Student: The target is a DUF935 family protein from Enterobacterales: MNYEREINQIVTQGASRQALFALVRDMVDALGRDGGALAFNVLNNALERDMSADAEDVVYDVLDALSGQCNRMCWIGSGDYHLSPQAA

The starting design is a 94-residue minibinder: MLSERERRELEELAERAVEAARARGFSEENLRELVDFIYLMGERAAERGEFEALKRALRSVISALREEEGLTPAELVSLAKYIVHRALRPARRA

Where do they meet?

Tutor: At a mostly helical site. On binder helix 4, S78 and Y82 lie against target F40, H85 touches target N44, L47 and Y60, and K81 and R86 form salt bridges with target E48 and D64, respectively. Binder helix 2 also reaches E48. All structures and binding effects here are computed, not measured. Each mutant is built on and compared with the reference, the best binder so far.

Student: What does E33H/K81R/Y82R/R92G do?

Tutor: It underperforms badly in silico, with no reliable pose. Binder Y82 normally rests on target F40, L63, S67 and Q69, and arginine may be a poor substitute for that ring. K81R keeps its charge but could disturb the bridge to target E48.

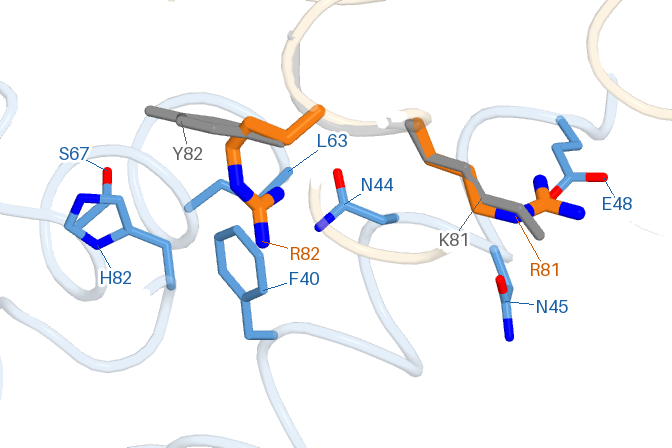
Y82R/K81R overlaid on the reference pose near target F40 and E48, with old side chains gray, new ones orange and target residues blue. In every panel, a dashed line is a polar contact in that particular model; the text goes by what most predictions agree on, which may be fewer bonds.

Student: And K81V/H85Y?

Tutor: This mutant also falls far below the reference, and its placement is uncertain. Valine cannot reproduce lysine's bonds to target N45 and E48, while tyrosine may be too long where histidine hydrogen-bonds to the target N44 backbone.

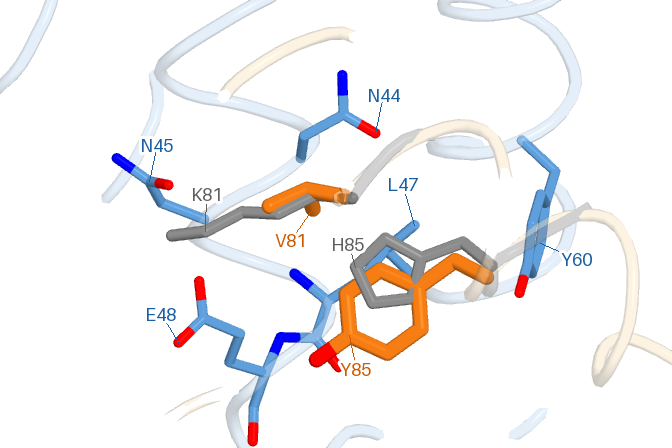
K81V/H85Y overlaid on the reference pose near target N44, E48 and Y60.

Student: How about F37I/L79Y/H85M/P90N?

Tutor: It greatly underperforms, without a dependable pose. Binder L79 and P90 only graze the target, so the likelier costs are losing the F37 ring against target E48 and the H85 hydrogen bond.

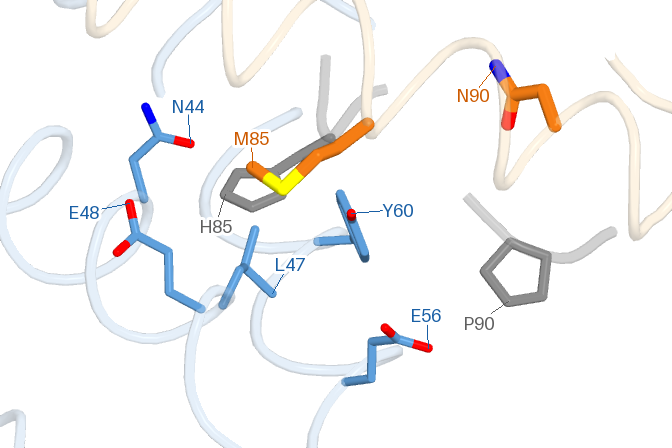
H85M/P90N with target N44, E56 and Y60.

Student: What happens with R86E/R89M?

Tutor: Predicted binding drops steeply. Both arginines pair with target D64, and binder R89 also with target D61. No clear pose emerges, plausibly because two positive charges vanish and a negative one faces this acidic patch.

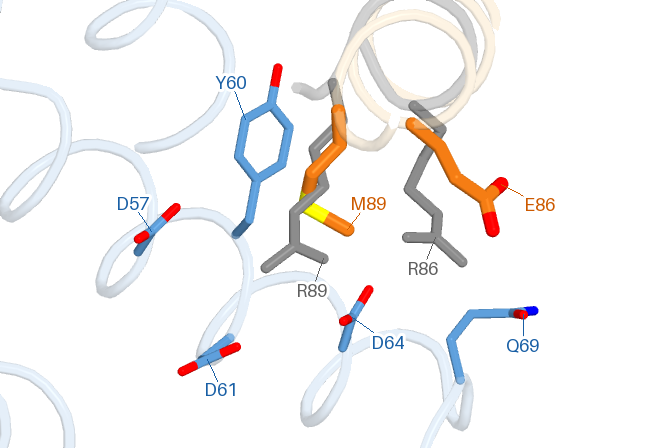
R86E/R89M with target Y60, D61 and D64.

Student: And R44K/R89F?

Tutor: It underperforms by a wide margin and cannot be placed reliably. Binder R44 hydrogen-bonds to the backbone of target L47 and E48, which lysine may span less well. Phenylalanine could still lie on target Y60 but cannot form salt bridges.

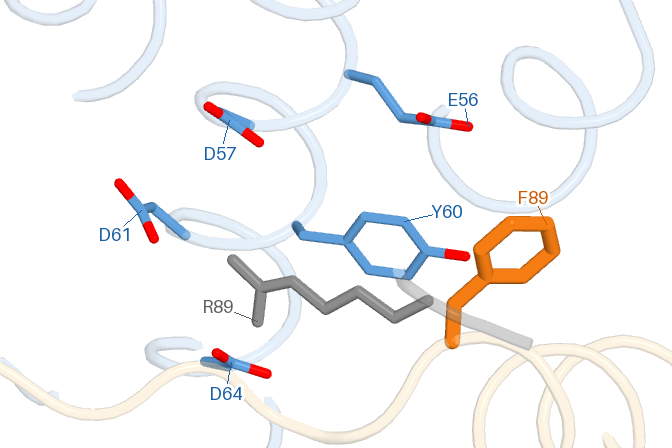
R89F with target Y60, D61 and D64.

Student: What about Y82R/H85R?

Tutor: The reference far outperforms it in silico. Two rings that sit against target F40, L47 and Y60 become flexible, charged chains. The pose is unresolved, but those nonpolar surfaces probably suit rings better.

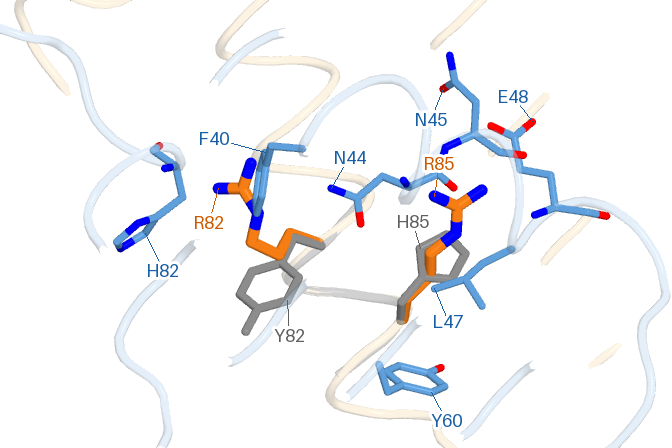
Y82R/H85R overlaid on the reference pose near target F40, L47 and Y60.

Student: What does A17V/G70L do?

Tutor: It greatly outperforms the starting design in silico and becomes the reference. Binder position 17 has no lasting target contact before or after, and the new L70 merely brushes target S84. Elsewhere, binder R86 gains a hydrogen bond to the target Q69 backbone. These contacts hardly explain so large a gain; the larger side chains may steady the binder's own fold.

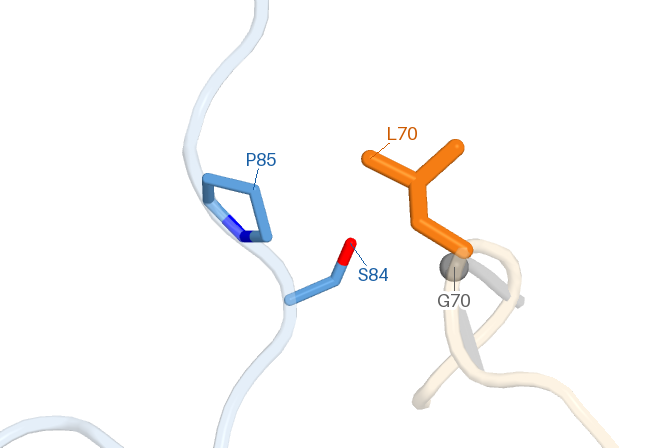
G70L with target S84 and P85.

Student: And R44K/L71F/V77I/H85F?

Tutor: It underperforms the new reference, and the pose shifts. Binder F85 keeps contact with target L47 and Y60 but lacks histidine's hydrogen bond to target N44. Binder K44 loses arginine's backbone bonds, and F71 moves from target L83 and S84 to target Y81. A new salt bridge from binder E75 to target R33 apparently does not compensate.

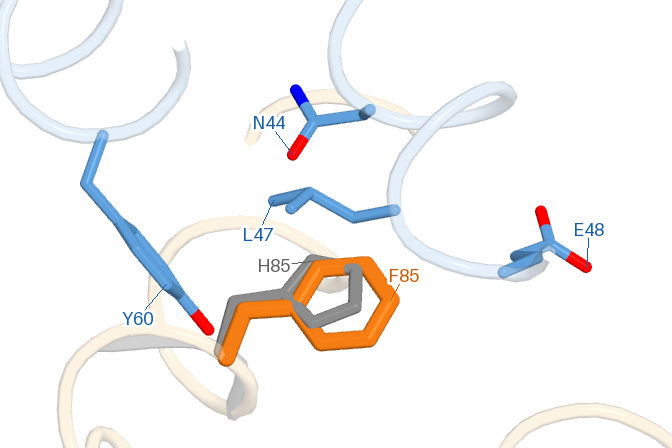
H85F with target N44, L47, E48 and Y60.

Student: How does L40F/S78E/Y82L/H85R fare?

Tutor: Far worse in silico, with no trustworthy pose. Binder S78, Y82 and H85 all supply both packing and hydrogen bonds. Glutamate may crowd target F40 and N41, and leucine cannot replace tyrosine's bonds to target D64 and S67.

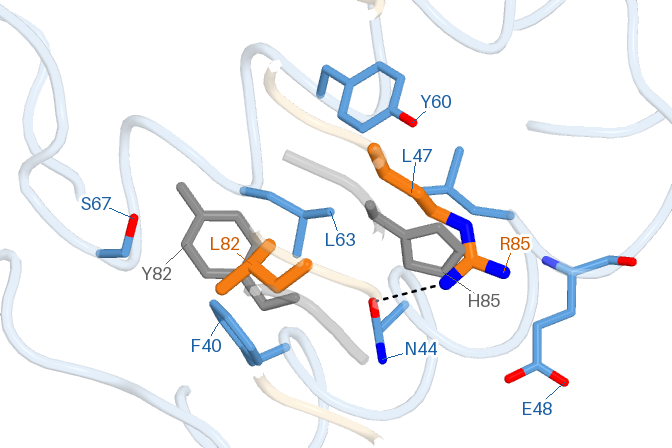
Y82L/H85R with target F40, N44, Y60 and S67.

Student: What about F37R/L70D/Y82H/R86L?

Tutor: It underperforms heavily, and its position is undetermined. Leucine gives up the salt bridge from binder R86 to target D64, and histidine probably cannot reach as far as the Y82 hydroxyl. That target aspartate may thus lose two partners together.

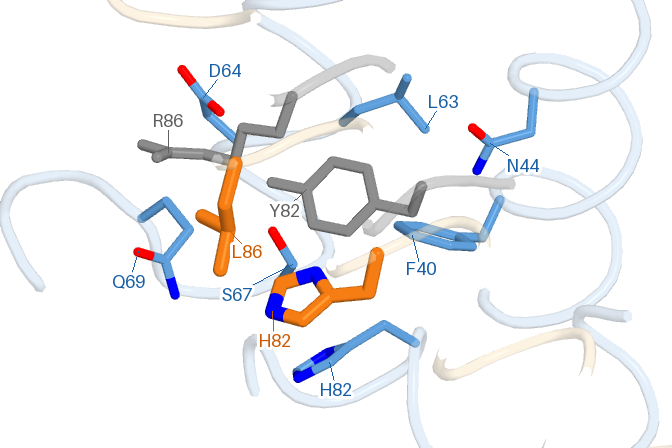
Y82H/R86L with target F40, D64, S67 and Q69.

Student: And L79T/H85M?

Tutor: Again a large computed loss, with no settled pose. Threonine offers less nonpolar surface where binder L79 meets target H82. Methionine lacks histidine's ring and cannot donate its hydrogen bond to target N44. Either could be responsible.

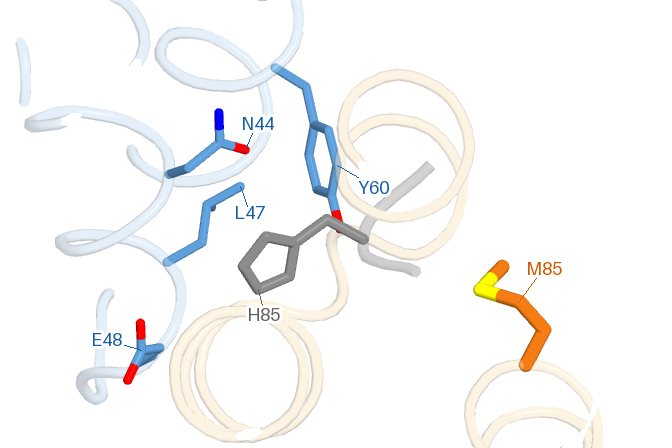
H85M overlaid on the reference pose near target N44, L47 and Y60.

Student: What comes of L40F/L79F?

Tutor: It strongly underperforms in silico. The leucines touch target E48 and H82, respectively. Both replacements stay hydrophobic, so size or shape may be the problem, though there is no credible pose to confirm a clash.

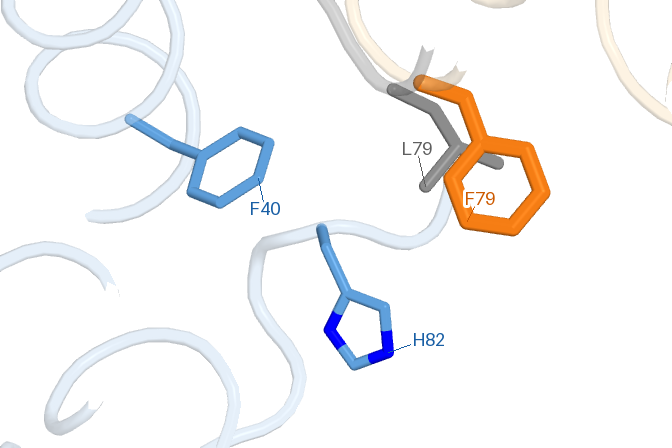
L79F with target F40 and H82.

Student: And Y82E/H85G?

Tutor: This one trails the reference by far and has no convincing placement. Glutamate would put charge beside target F40 and L63, while glycine removes the side chain lying on target L47 and Y60 and may loosen the helix.

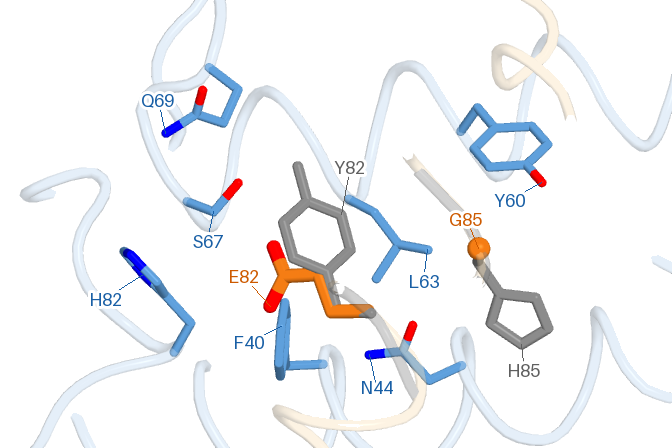
Y82E/H85G overlaid on the reference pose near target F40, Y60 and L63.

Student: How about L71K/R86K?

Tutor: It underperforms severely, leaving the pose uncertain. L71K puts a charge where leucine rests on target L83 and S84. R86K stays positive but may not reach both target D64 and the Q69 backbone as arginine does. The two effects cannot be separated.

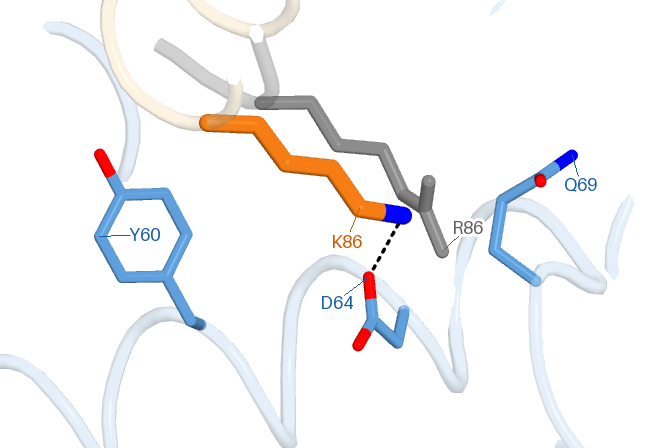
R86K with target Y60, D64 and Q69.

Student: What does L79H/Y82K do?

Tutor: Modelled binding is much poorer, with no reliable pose. Both positions become more polar, probably weakening the packing of binder 79 on target H82 and of binder 82 on target F40 and L63. Lysine might pair with target D64 but offers no ring.

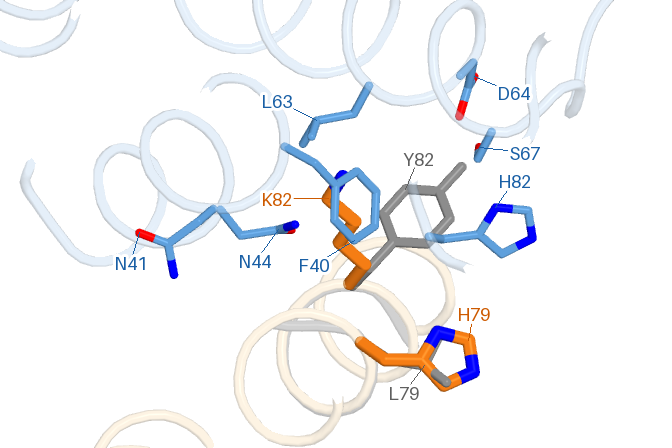
L79H/Y82K overlaid on the reference pose near target F40, L63, D64 and H82.

Student: And G42A/E68V?

Tutor: It outperforms in silico and becomes the reference, keeping A17V/G70L. Neither new residue holds a steady target contact, and E68 only skimmed target L83. Binder L79 moves from target H82 to L83, binder Y82 gains a backbone hydrogen bond to target N44, and binder L71 loses its packing. These exchanges give no clear explanation, though alanine may stabilize helix 2 better than glycine.

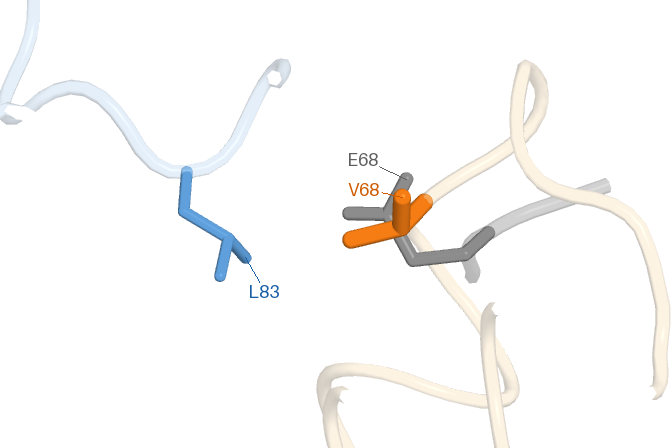
E68V with target L83.

Student: What about M1S/F26L/A74I/S78G?

Tutor: This mutant outperforms the reference in silico and replaces it. Binder position 74, previously without steady contact, now hydrogen-bonds through its backbone to target N41. Binder S78 touched target F40 and bonded to N41, whereas G78 uses its backbone to bond to target N41 and N44. Glycine may let the helices approach more closely, but no mutation is isolated. Binder positions 1 and 26 stay off the interface.

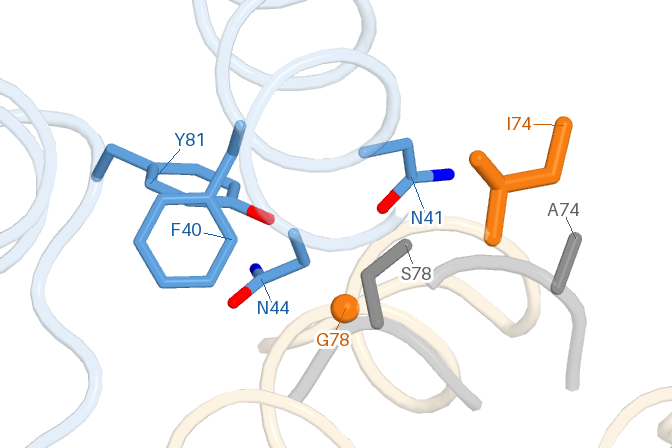
A74I/S78G with target F40, N41, N44 and Y81.

Student: And L70D/G78S/L79I/H85Y?

Tutor: It underperforms sharply, without a dependable pose. Restoring serine could obstruct the backbone approach to target N41 and N44, and tyrosine may not fit histidine's place. Binder L70 bonds to target R33 through its backbone and L79 makes only light contact, so their roles are unclear.

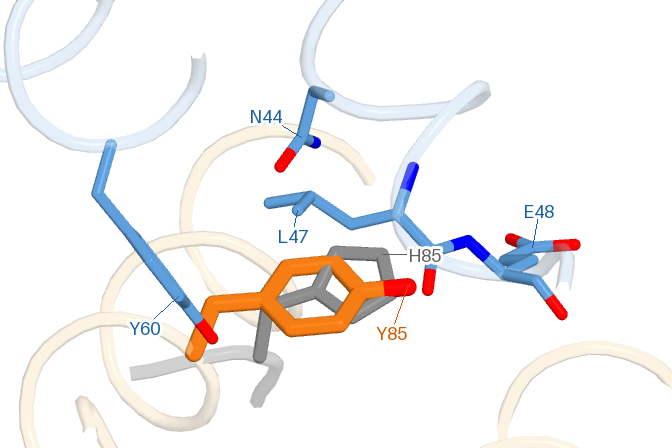
H85Y with target N44, L47, E48 and Y60.

Student: Which design is best overall?

Tutor: The one combining A17V/G70L, G42A/E68V and M1S/F26L/A74I/S78G: SLSERERRELEELAERVVEAARARGLSEENLRELVDFIYLMAERAAERGEFEALKRALRSVISALREVELLTPIELVGLAKYIVHRALRPARRA

It far outperforms the start in silico, with a confidently predicted interface.

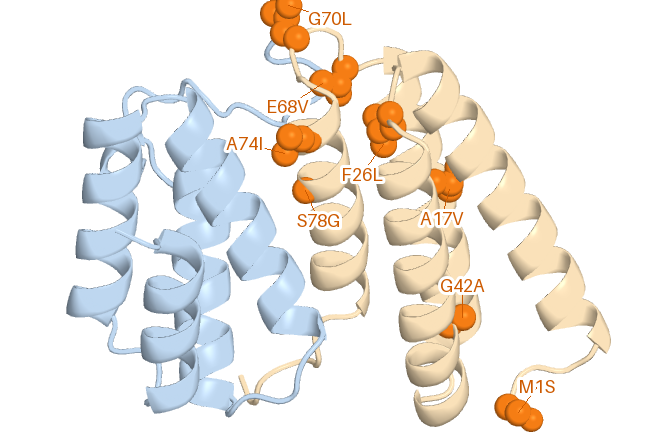
The final complex, with the target pale blue, the binder pale orange and side chains that differ from the start as orange spheres.

Student: What does this target want from a binder?

Tutor: The predictions favor two hydrogen-bonding rings on binder helix 4: Y82 against target F40, L63, D64 and S67, and H85 against target N44, L47 and Y60. Complementary charges surround them, pairing binder K81 with target E48, R86 with target D64, R89 and R92 with target D57, and E75 with target R33. On binder helix 2, F37, L40 and R44 cover target E48.

They also favor glycine at binder 78 alongside I74, and keeping leucine at 40, 71 and 79. Every improvement leaves the central rings and charges intact and includes mutations away from the interface. Avoid replacing those rings, removing the arginines facing the acidic patch, or enlarging binder L40 and L79 together. Because all the mutations come in groups, each single-position preference remains an inference.